# Side-chain choices in a minibinder for mouse bone marrow proteoglycan

The target was the C-type lectin domain of bone marrow proteoglycan from Mus musculus.

Target sequence: SVCRRCYRGTLASIHSFSVNFGIQSAVRGINQGQVWIGGRIKGWGRCKRFRWVDGSSWNFAYWAAGQPCPGGGRCVTLCTQGGHWRLSHCVKRRPFICSY

Starting binder sequence: GFPNGPRFRAILPVDGDRVIEVLYVVDRRTRRVRLLDVIYSPGLSAREVARIFLRIAEESRYSARRALRALEVLARENPEFRAAVERLRRLLAQ

Backbone model:
Amino acid sequence: SVCRRCYRGTLASIHSFSVNFGIQSAVRGINQGQVWIGGRIKGWGRCKRFRWVDGSSWNFAYWAAGQPCPGGGRCVTLCTQGGHWRLSHCVKRRPFICSY
Amino acid sequence: GFPNGPRFRAILPVDGDRVIEVLYVVDRRTRRVRLLDVIYSPGLSAREVARIFLRIAEESRYSARRALRALEVLARENPEFRAAVERLRRLLAQ
Repeated sequence: SVCRRCYRGTLASIHSFSVNFGIQSAVRGINQGQVWIGGRIKGWGRCKRFRWVDGSSWNFAYWAAGQPCPGGGRCVTLCTQGGHWRLSHCVKRRPFICSY
Repeated sequence: GFPNGPRFRAILPVDGDRVIEVLYVVDRRTRRVRLLDVIYSPGLSAREVARIFLRIAEESRYSARRALRALEVLARENPEFRAAVERLRRLLAQ
């Protein structure tokens, strides 16, 4: 199963490049792949929306080239190389980022 | 003074429900990230945690410096981490 339970706080929302860069810089020293952030696709069909699990406004995104890719999953990762975002299937086991 | 930047925890799953948590702060002025604390699940031994950071350190010189910082923070409270600290210090001095 996927272990994404934050002991304190929630999965991180990101609202600026400076915060995105800070997270990317921190985690690239302990992981060489992808880490979960709090972005999710909610809804279906034409009602699909991006949401942050902490409820904050979806007002910033930093997608990798070709992303968000249809069929790529409903959860959002941050790539430790470059800091860009990708969709990934929520069941995958990855490090994750909690904000407090 | 007050902390001057966002804080976050990176959660590294080990296995089952066992995790290592690394607490960071981003300094708003310099945009540099400082490691503040490392916490790990009670079911993990110091030896297991040290082994994980030593494995991370093998990936690059950058990862080794970050792993060393984490082990130094851990060694303040638990001397079982001192051997791993010494090992990485020697490695990085080369």

Nothing here was measured: every structure and every outcome is a computed prediction.

## The first helix and the paired strand

The first mutant carried Glu59Tyr, which was predicted to help binding. In the binder's first helix, Glu59 had rested against target Gln32, whereas tyrosine reached both Asn31 and Gln32 of that target loop. The broader ring may have covered enough surface to outweigh a lost hydrogen bond between binder Ser63 and target Gln32. This mutant became the working design.

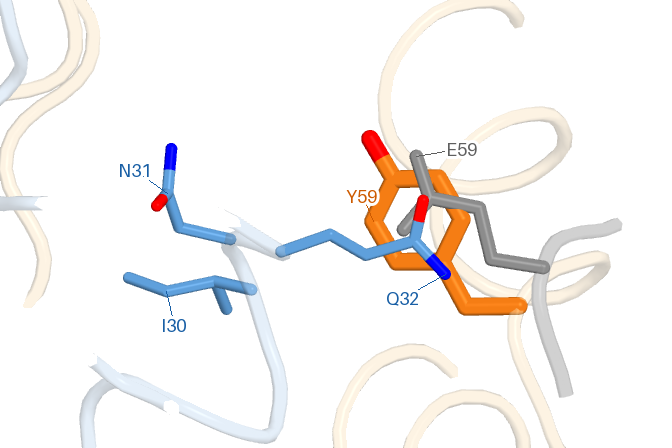
Glu59Tyr beside target Ile30, Asn31 and Gln32, with the old side chain gray, the new one orange and target residues blue. Only one of the repeated predictions is pictured each time, with dashes for its possible hydrogen bonds; the description keeps to bonds found in a majority of the models.

With Ile11Trp introduced, predicted affinity fell sharply. Ile11, in the binder's first strand, had formed a backbone hydrogen bond with target Phe96 and lain against target Phe96 and Cys98. The mutant could not be placed reliably on the target, suggesting that tryptophan was too bulky to let the strands pair.

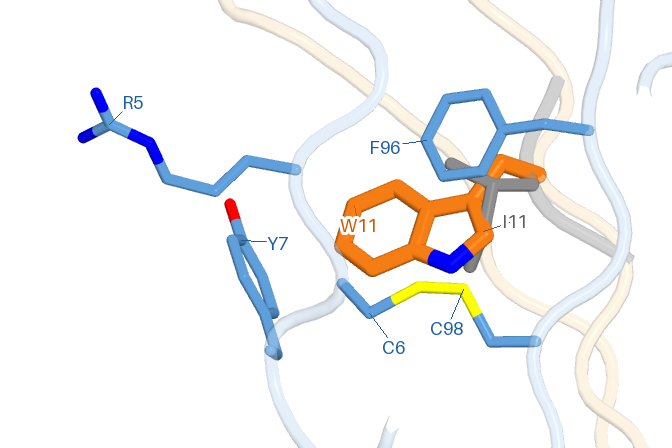
Ile11Trp near target Tyr7, Phe96 and Cys98.

When the binder acquired Arg9Tyr, the modelled complex was about as stable as before. Tyrosine kept the backbone bond to target Cys98 and removed a positive charge close to target Arg8. It also hydrogen-bonded to the target backbone at Tyr7 and Arg8 and touched target Arg8, Cys98 and Tyr100. Contacts lost by binder Ile11, Leu12 and Tyr62 may have offset these gains, and the working design kept Arg9.

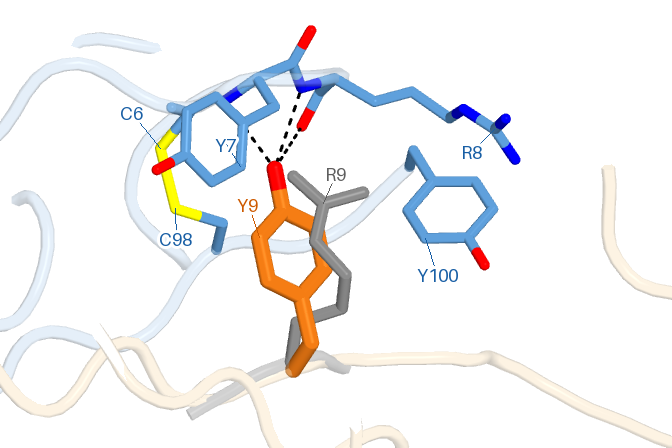
Arg9Tyr among target Tyr7, Arg8, Cys98 and Tyr100.

## The second helix and the sheet

Next came Tyr62Arg, which was predicted to hurt binding. From the binder's second helix, Tyr62 had hydrogen-bonded to the backbone of target Ser25 and covered target Arg28 and Gly29. Arginine retained only the contact with target Arg28, where the like charges probably repelled each other. Although binder Arg66 took over the bond to target Ser25, the mutation was dropped.

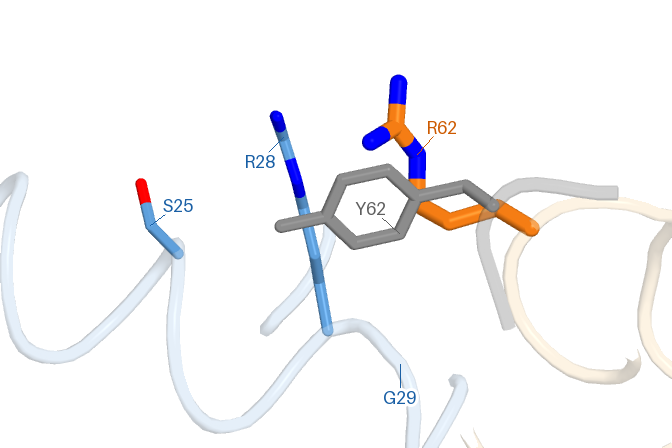
Tyr62Arg beside target Ser25, Arg28 and Gly29.

With Phe8Asn in place, computed affinity dropped steeply. Phe8, in the binder's first strand, had nestled against target Ile23, Ala26 and Ile97, a nonpolar patch spanning a helix and a strand. No dependable binding mode remained, presumably because a small, polar amide could not replace the ring on that surface.

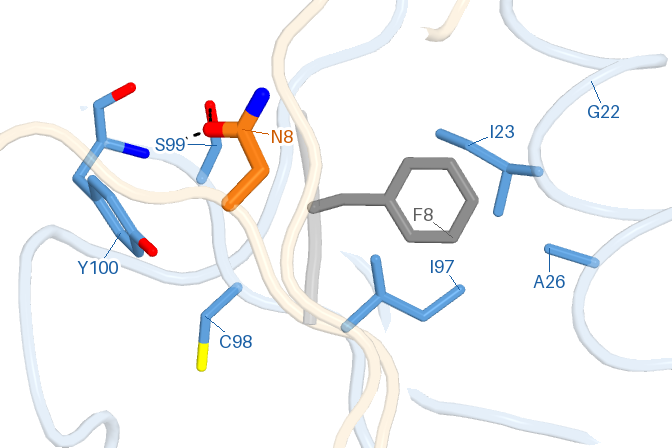
Phe8Asn facing target Ile23, Ala26 and Ile97.

Once the binder acquired Glu21Leu, the complex was predicted to be far less stable, and its arrangement became uncertain. Glu21, in the binder's second strand, had made no consistent contact with the target, so the contacts did not explain the loss.

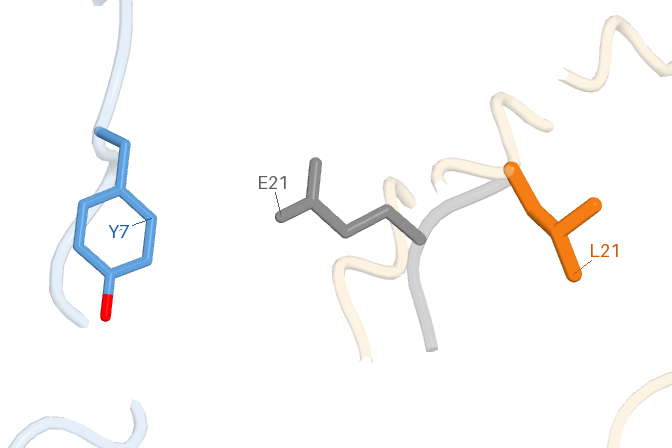
Glu21Leu laid onto the earlier design's pose, near target Tyr7.

The following mutation, Arg9Gln, hurt predicted binding and was discarded. Glutamine preserved the backbone bond to target Cys98 and touched target Tyr100, while binder Ile11 lost contact with target Cys98. Removing the positive charge near target Arg8 was evidently not enough to improve the interface.

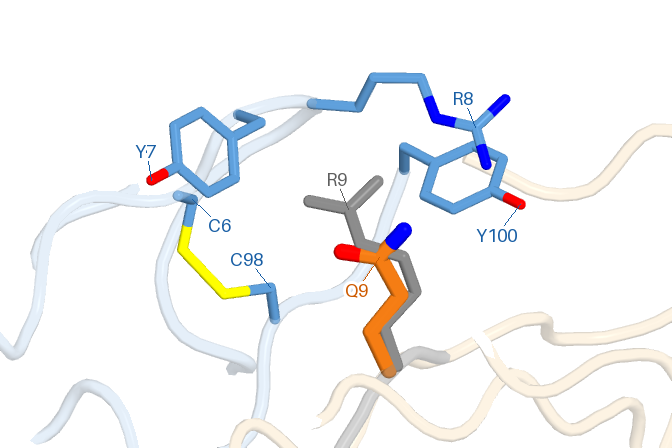
Arg9Gln among target Arg8, Cys98 and Tyr100.

## Along the target helix and its neighbouring strand

With Arg31Gly introduced, predicted affinity rose. Arg31, in the binder's third strand, had leaned on target Ser18; glycine instead formed a backbone-to-backbone hydrogen bond with target Gly22. Binder Arg7 gained a backbone bond and packing with target Tyr100, and the backbone of binder Arg28 bonded to target Ser18. Removing a long side chain may have let the sheet approach the target helix more closely. Gly31 joined the working design.

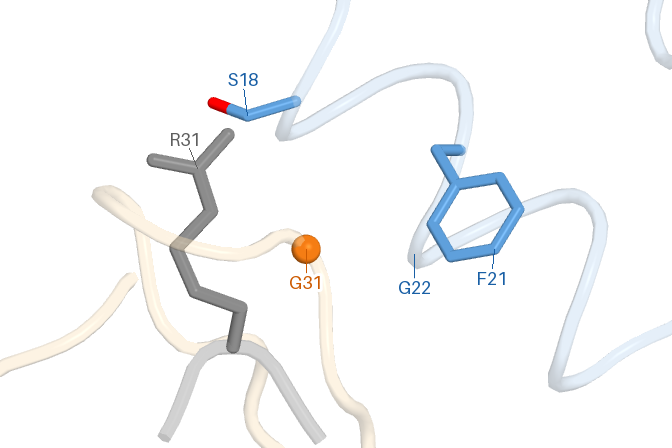
Arg31Gly beside target Ser18, Phe21 and Gly22.

When the binder took on the reversion Tyr59Glu, the modelled complex was less stable. Glutamate touched target Gln32 but not Asn31. Binder Ser63 regained its hydrogen bond to target Gln32, while binder Arg7, Ile11 and Leu12 gave up interactions. This agreed with the earlier comparison at this position, and Tyr59 stayed.

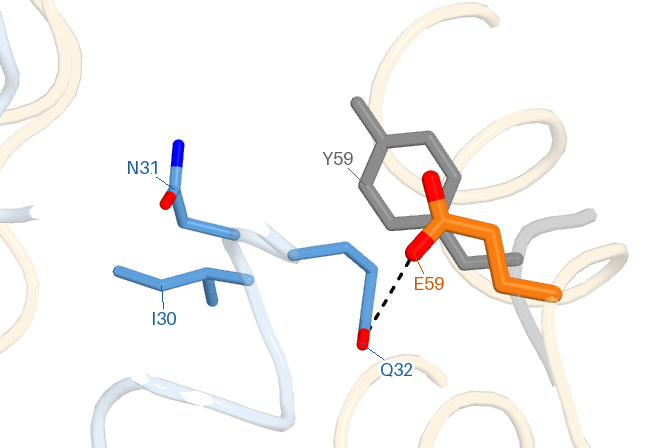
Tyr59Glu beside target Ile30, Asn31 and Gln32.

Ile11Leu came next and was predicted to weaken binding. Leucine kept the backbone bond to target Phe96 and the packing against target Phe96 and Cys98, yet binder Arg7, Val33 and Tyr59 lost interactions elsewhere. Isoleucine branches next to the backbone and suits strands, so it may have set the sheet's position better than leucine or tryptophan. It was retained.

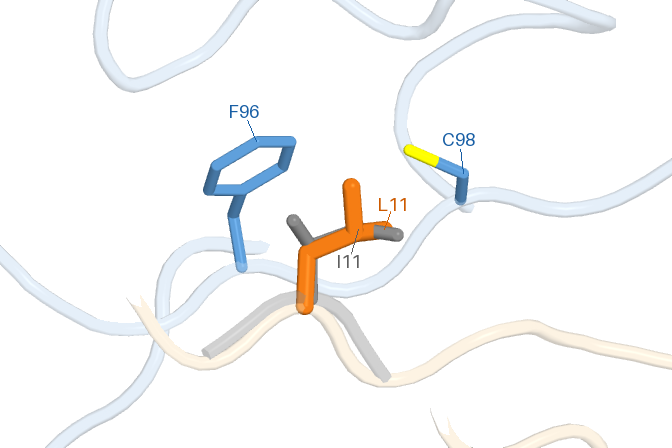
Ile11Leu against target Phe96 and Cys98.

With Glu21Leu introduced again, now alongside Gly31, computed affinity fell drastically and no reliable complex emerged. Binder Glu21 had only grazed target Tyr7, too little to account for the result. An indirect role, perhaps in charge balance or the shape of the sheet, remained a possibility.

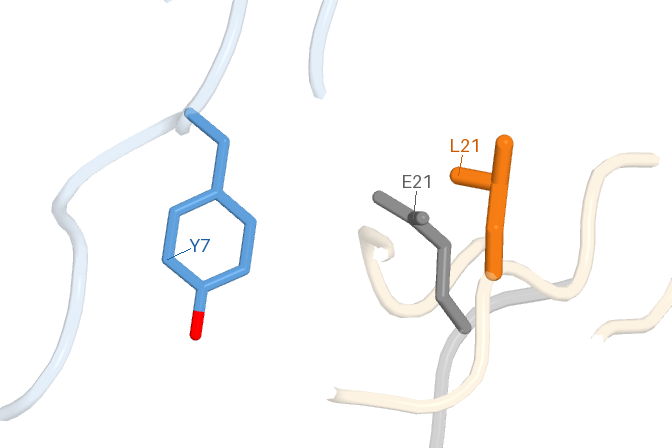
Glu21Leu overlaid on the earlier design's pose, with target Tyr7.

Once the binder acquired Arg66His, the predicted complex was more stable. Arg66, in the binder's second helix, had touched target Gly29, whereas histidine met both target Ala26 and Gly29. A compact ring plausibly fitted these small residues better than a long, flexible chain. Binder Arg7 lost its hold on target Tyr100, and binder Ser63 its bond to the backbone of target Arg28, but His66 was carried forward.

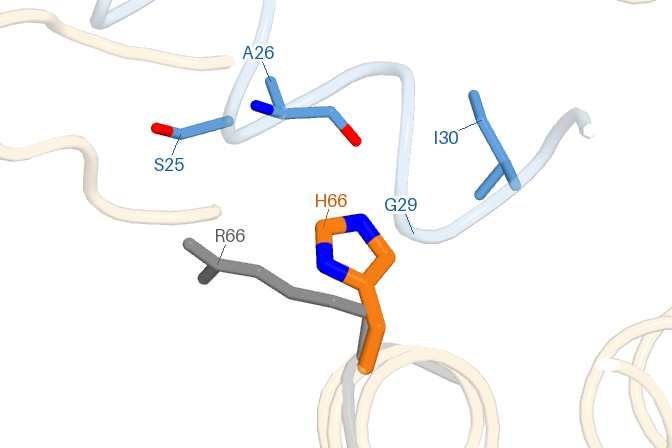
Arg66His near target Ser25, Ala26, Gly29 and Ile30.

## The sheet face and the surface around target Ile30

The double mutation Phe8Arg/Ser63Ala severely hurt predicted binding and left no trustworthy placement. Binder Ser63 had only brushed target Arg28 and Gly29, while binder Phe8 had covered target Ile23, Ala26 and Ile97. Putting a charge on that nonpolar patch was the likelier cause, although neither mutation was tested alone.

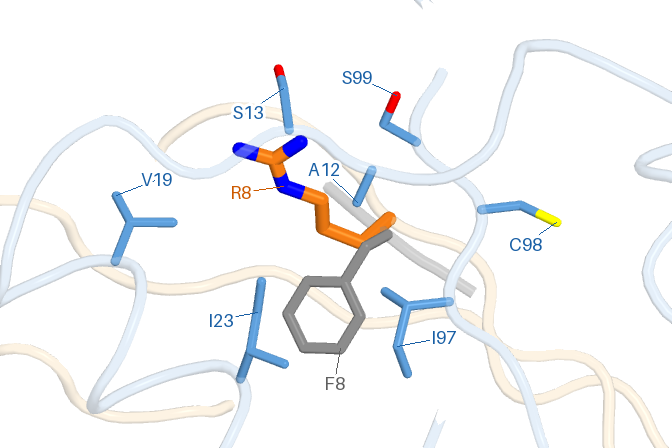
Phe8Arg laid onto the earlier design's pose, near target Val19, Ile23 and Ile97.

With Arg9His introduced, expected affinity fell. Histidine kept the backbone bond to target Cys98 and the contact with target Tyr100, but lacked arginine's hydrogen bond to the backbone of target Arg8. Binder Phe8 also shifted from target Ala26 toward target Ala12, Val19 and Ser99. Histidine and glutamine may both have been too short to reach the target loop as arginine and tyrosine could. Arg9 remained.

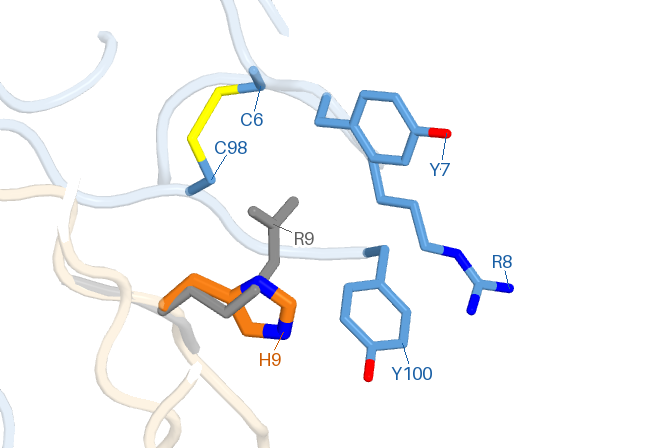
Arg9His among target Arg8, Cys98 and Tyr100.

When the binder acquired Val22Leu/Ile39Arg, the modelled complex became more stable. Neither original residue had touched the target consistently. In the binder's second strand, the longer Leu22 now reached target Ile30, which binder Leu12 released, while Arg39 in the third strand still made no lasting contact. Binder Phe8 added target Gly22, and binder Ser63 bonded again to the backbone of target Arg28. The new nonpolar packing offered a plausible explanation, but an effect of Arg39 could not be excluded. Both mutations entered the working design.

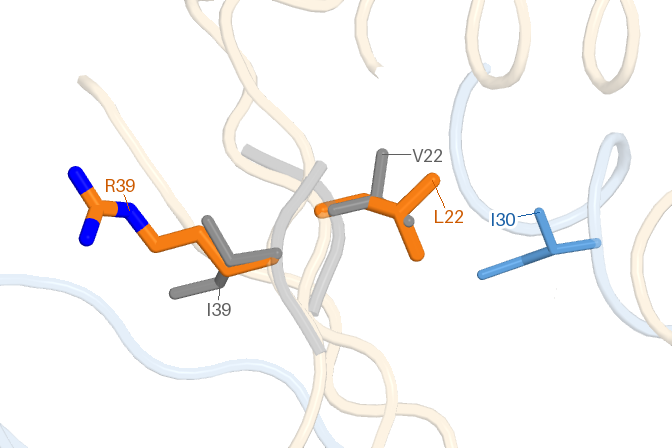
Val22Leu/Ile39Arg, shown with target Ile30.

Another pair, Phe8Thr/Pro13Gln, was predicted to damage binding badly, leaving the binder without a well-defined position. Its Phe8 had contacted target Gly22, Ile23, Ala26 and Ile97, and its Pro13 had rested on target Arg94 and Pro95. Polar replacements may have loosened both ends of the first strand, though their separate effects were unresolved.

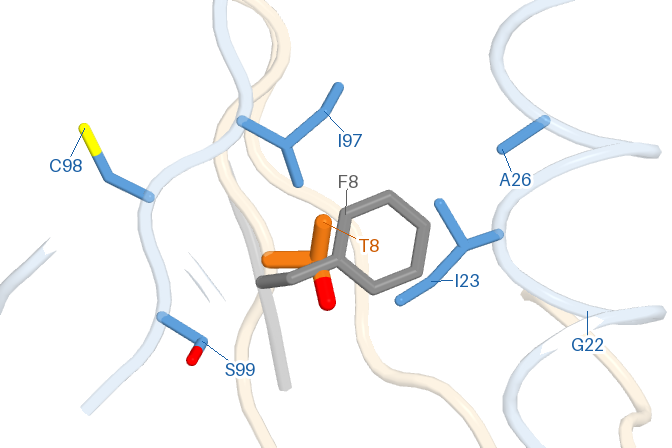
Phe8Thr facing target Gly22, Ile23, Ala26 and Ile97.

With Leu12Tyr/Ile56Leu in place, computed affinity declined. Binder residue 12 moved from target Pro95 to target Ile30, which binder residue 56 touched both before and after. Binder Phe8, Ile11 and Ser63 all lost interactions. Crowding around target Ile30 was a possible cause, but neither mutation could be blamed individually, and both were set aside.

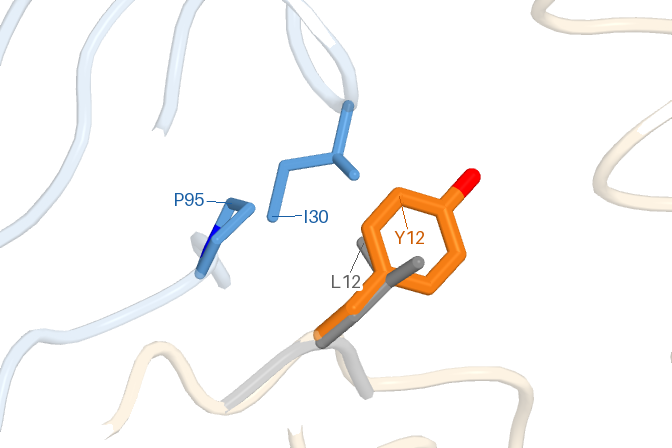
Leu12Tyr near target Ile30 and Pro95.

## The flanks of the target helix

Once the binder took on Tyr24Ile, the predicted complex was much less stable. Both side chains reached target Ala26 from the binder's second strand. However, binder Phe8 slid from target Gly22 and Ala26 toward target Ala12 and Val19, and binder Ile11 left target Cys98. The tyrosine, which was kept, may have acted as a spacer holding the sheet in position.

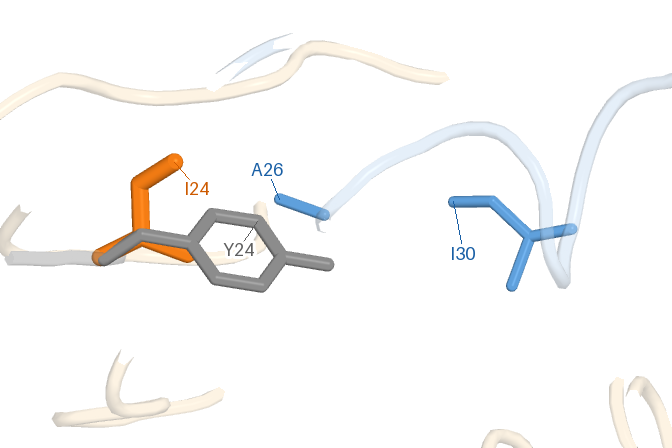
Tyr24Ile beside target Ala26 and Ile30.

The combination Gly31Ser/Tyr62Asn greatly weakened modelled binding. Binder Gly31 had by now lain only lightly against the target helix; serine touched target Ser18, but binder Arg28 lost its bond to that residue. Binder Asn62 lacked tyrosine's bond to the backbone of target Ser25 and scarcely reached target Arg28 and Gly29. Binder Leu12 also replaced Leu22 against target Ile30. Either mutation could have contributed, and neither was kept.

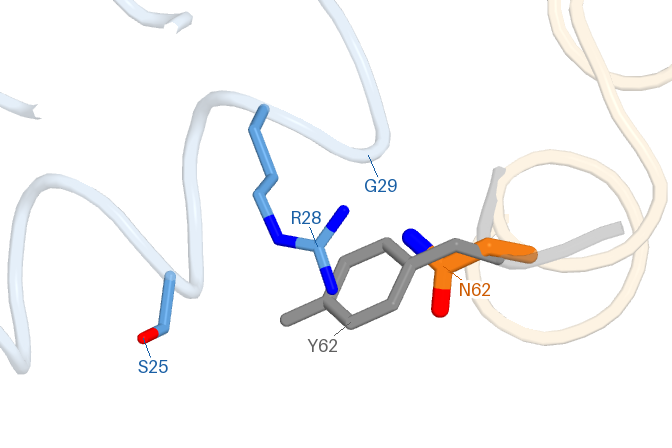
Tyr62Asn beside target Ser25, Arg28 and Gly29.

## The interface as a whole

The best design combined Val22Leu/Arg31Gly/Ile39Arg/Glu59Tyr/Arg66His. It was predicted to bind far better than the starting design, with a confidently modelled interface.

Final binder sequence: GFPNGPRFRAILPVDGDRVIELLYVVDRRTGRVRLLDVRYSPGLSAREVARIFLRIAEYSRYSARHALRALEVLARENPEFRAAVERLRRLLAQ

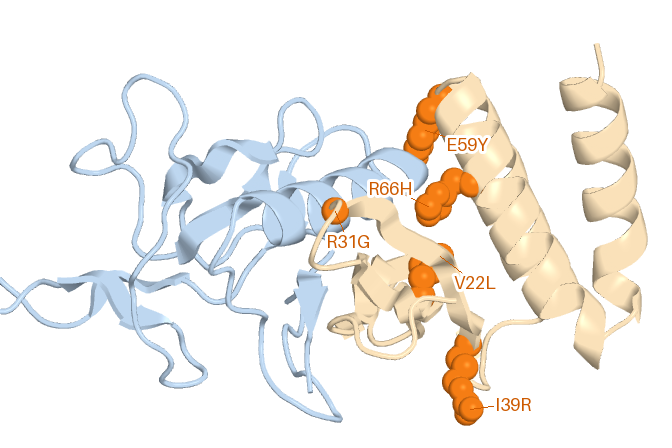
The final complex, with the target pale blue, the binder pale orange and side chains that differ from the start as orange spheres.

The predictions favored a binder strand paired with target Phe96 and Cys98 through the backbone of binder residues 11 and 9. That strand did best with phenylalanine at 8 on the nonpolar patch, a long side chain such as arginine or tyrosine at 9, and isoleucine at 11. Along the target helix and the loop after it, the models preferred rings at binder Tyr24, Tyr59, Tyr62 and His66, with glycine at binder position 31. Binder Leu22 against target Ile30 was favored in combination with Arg39.

The predictions argued against polar or charged residues at binder position 8, glutamine or histidine at 9, leucine or tryptophan at 11, isoleucine at 24, and a positive charge at 62 beside target Arg28. They also strongly favored glutamate over leucine at binder position 21, even though that residue hardly met the target.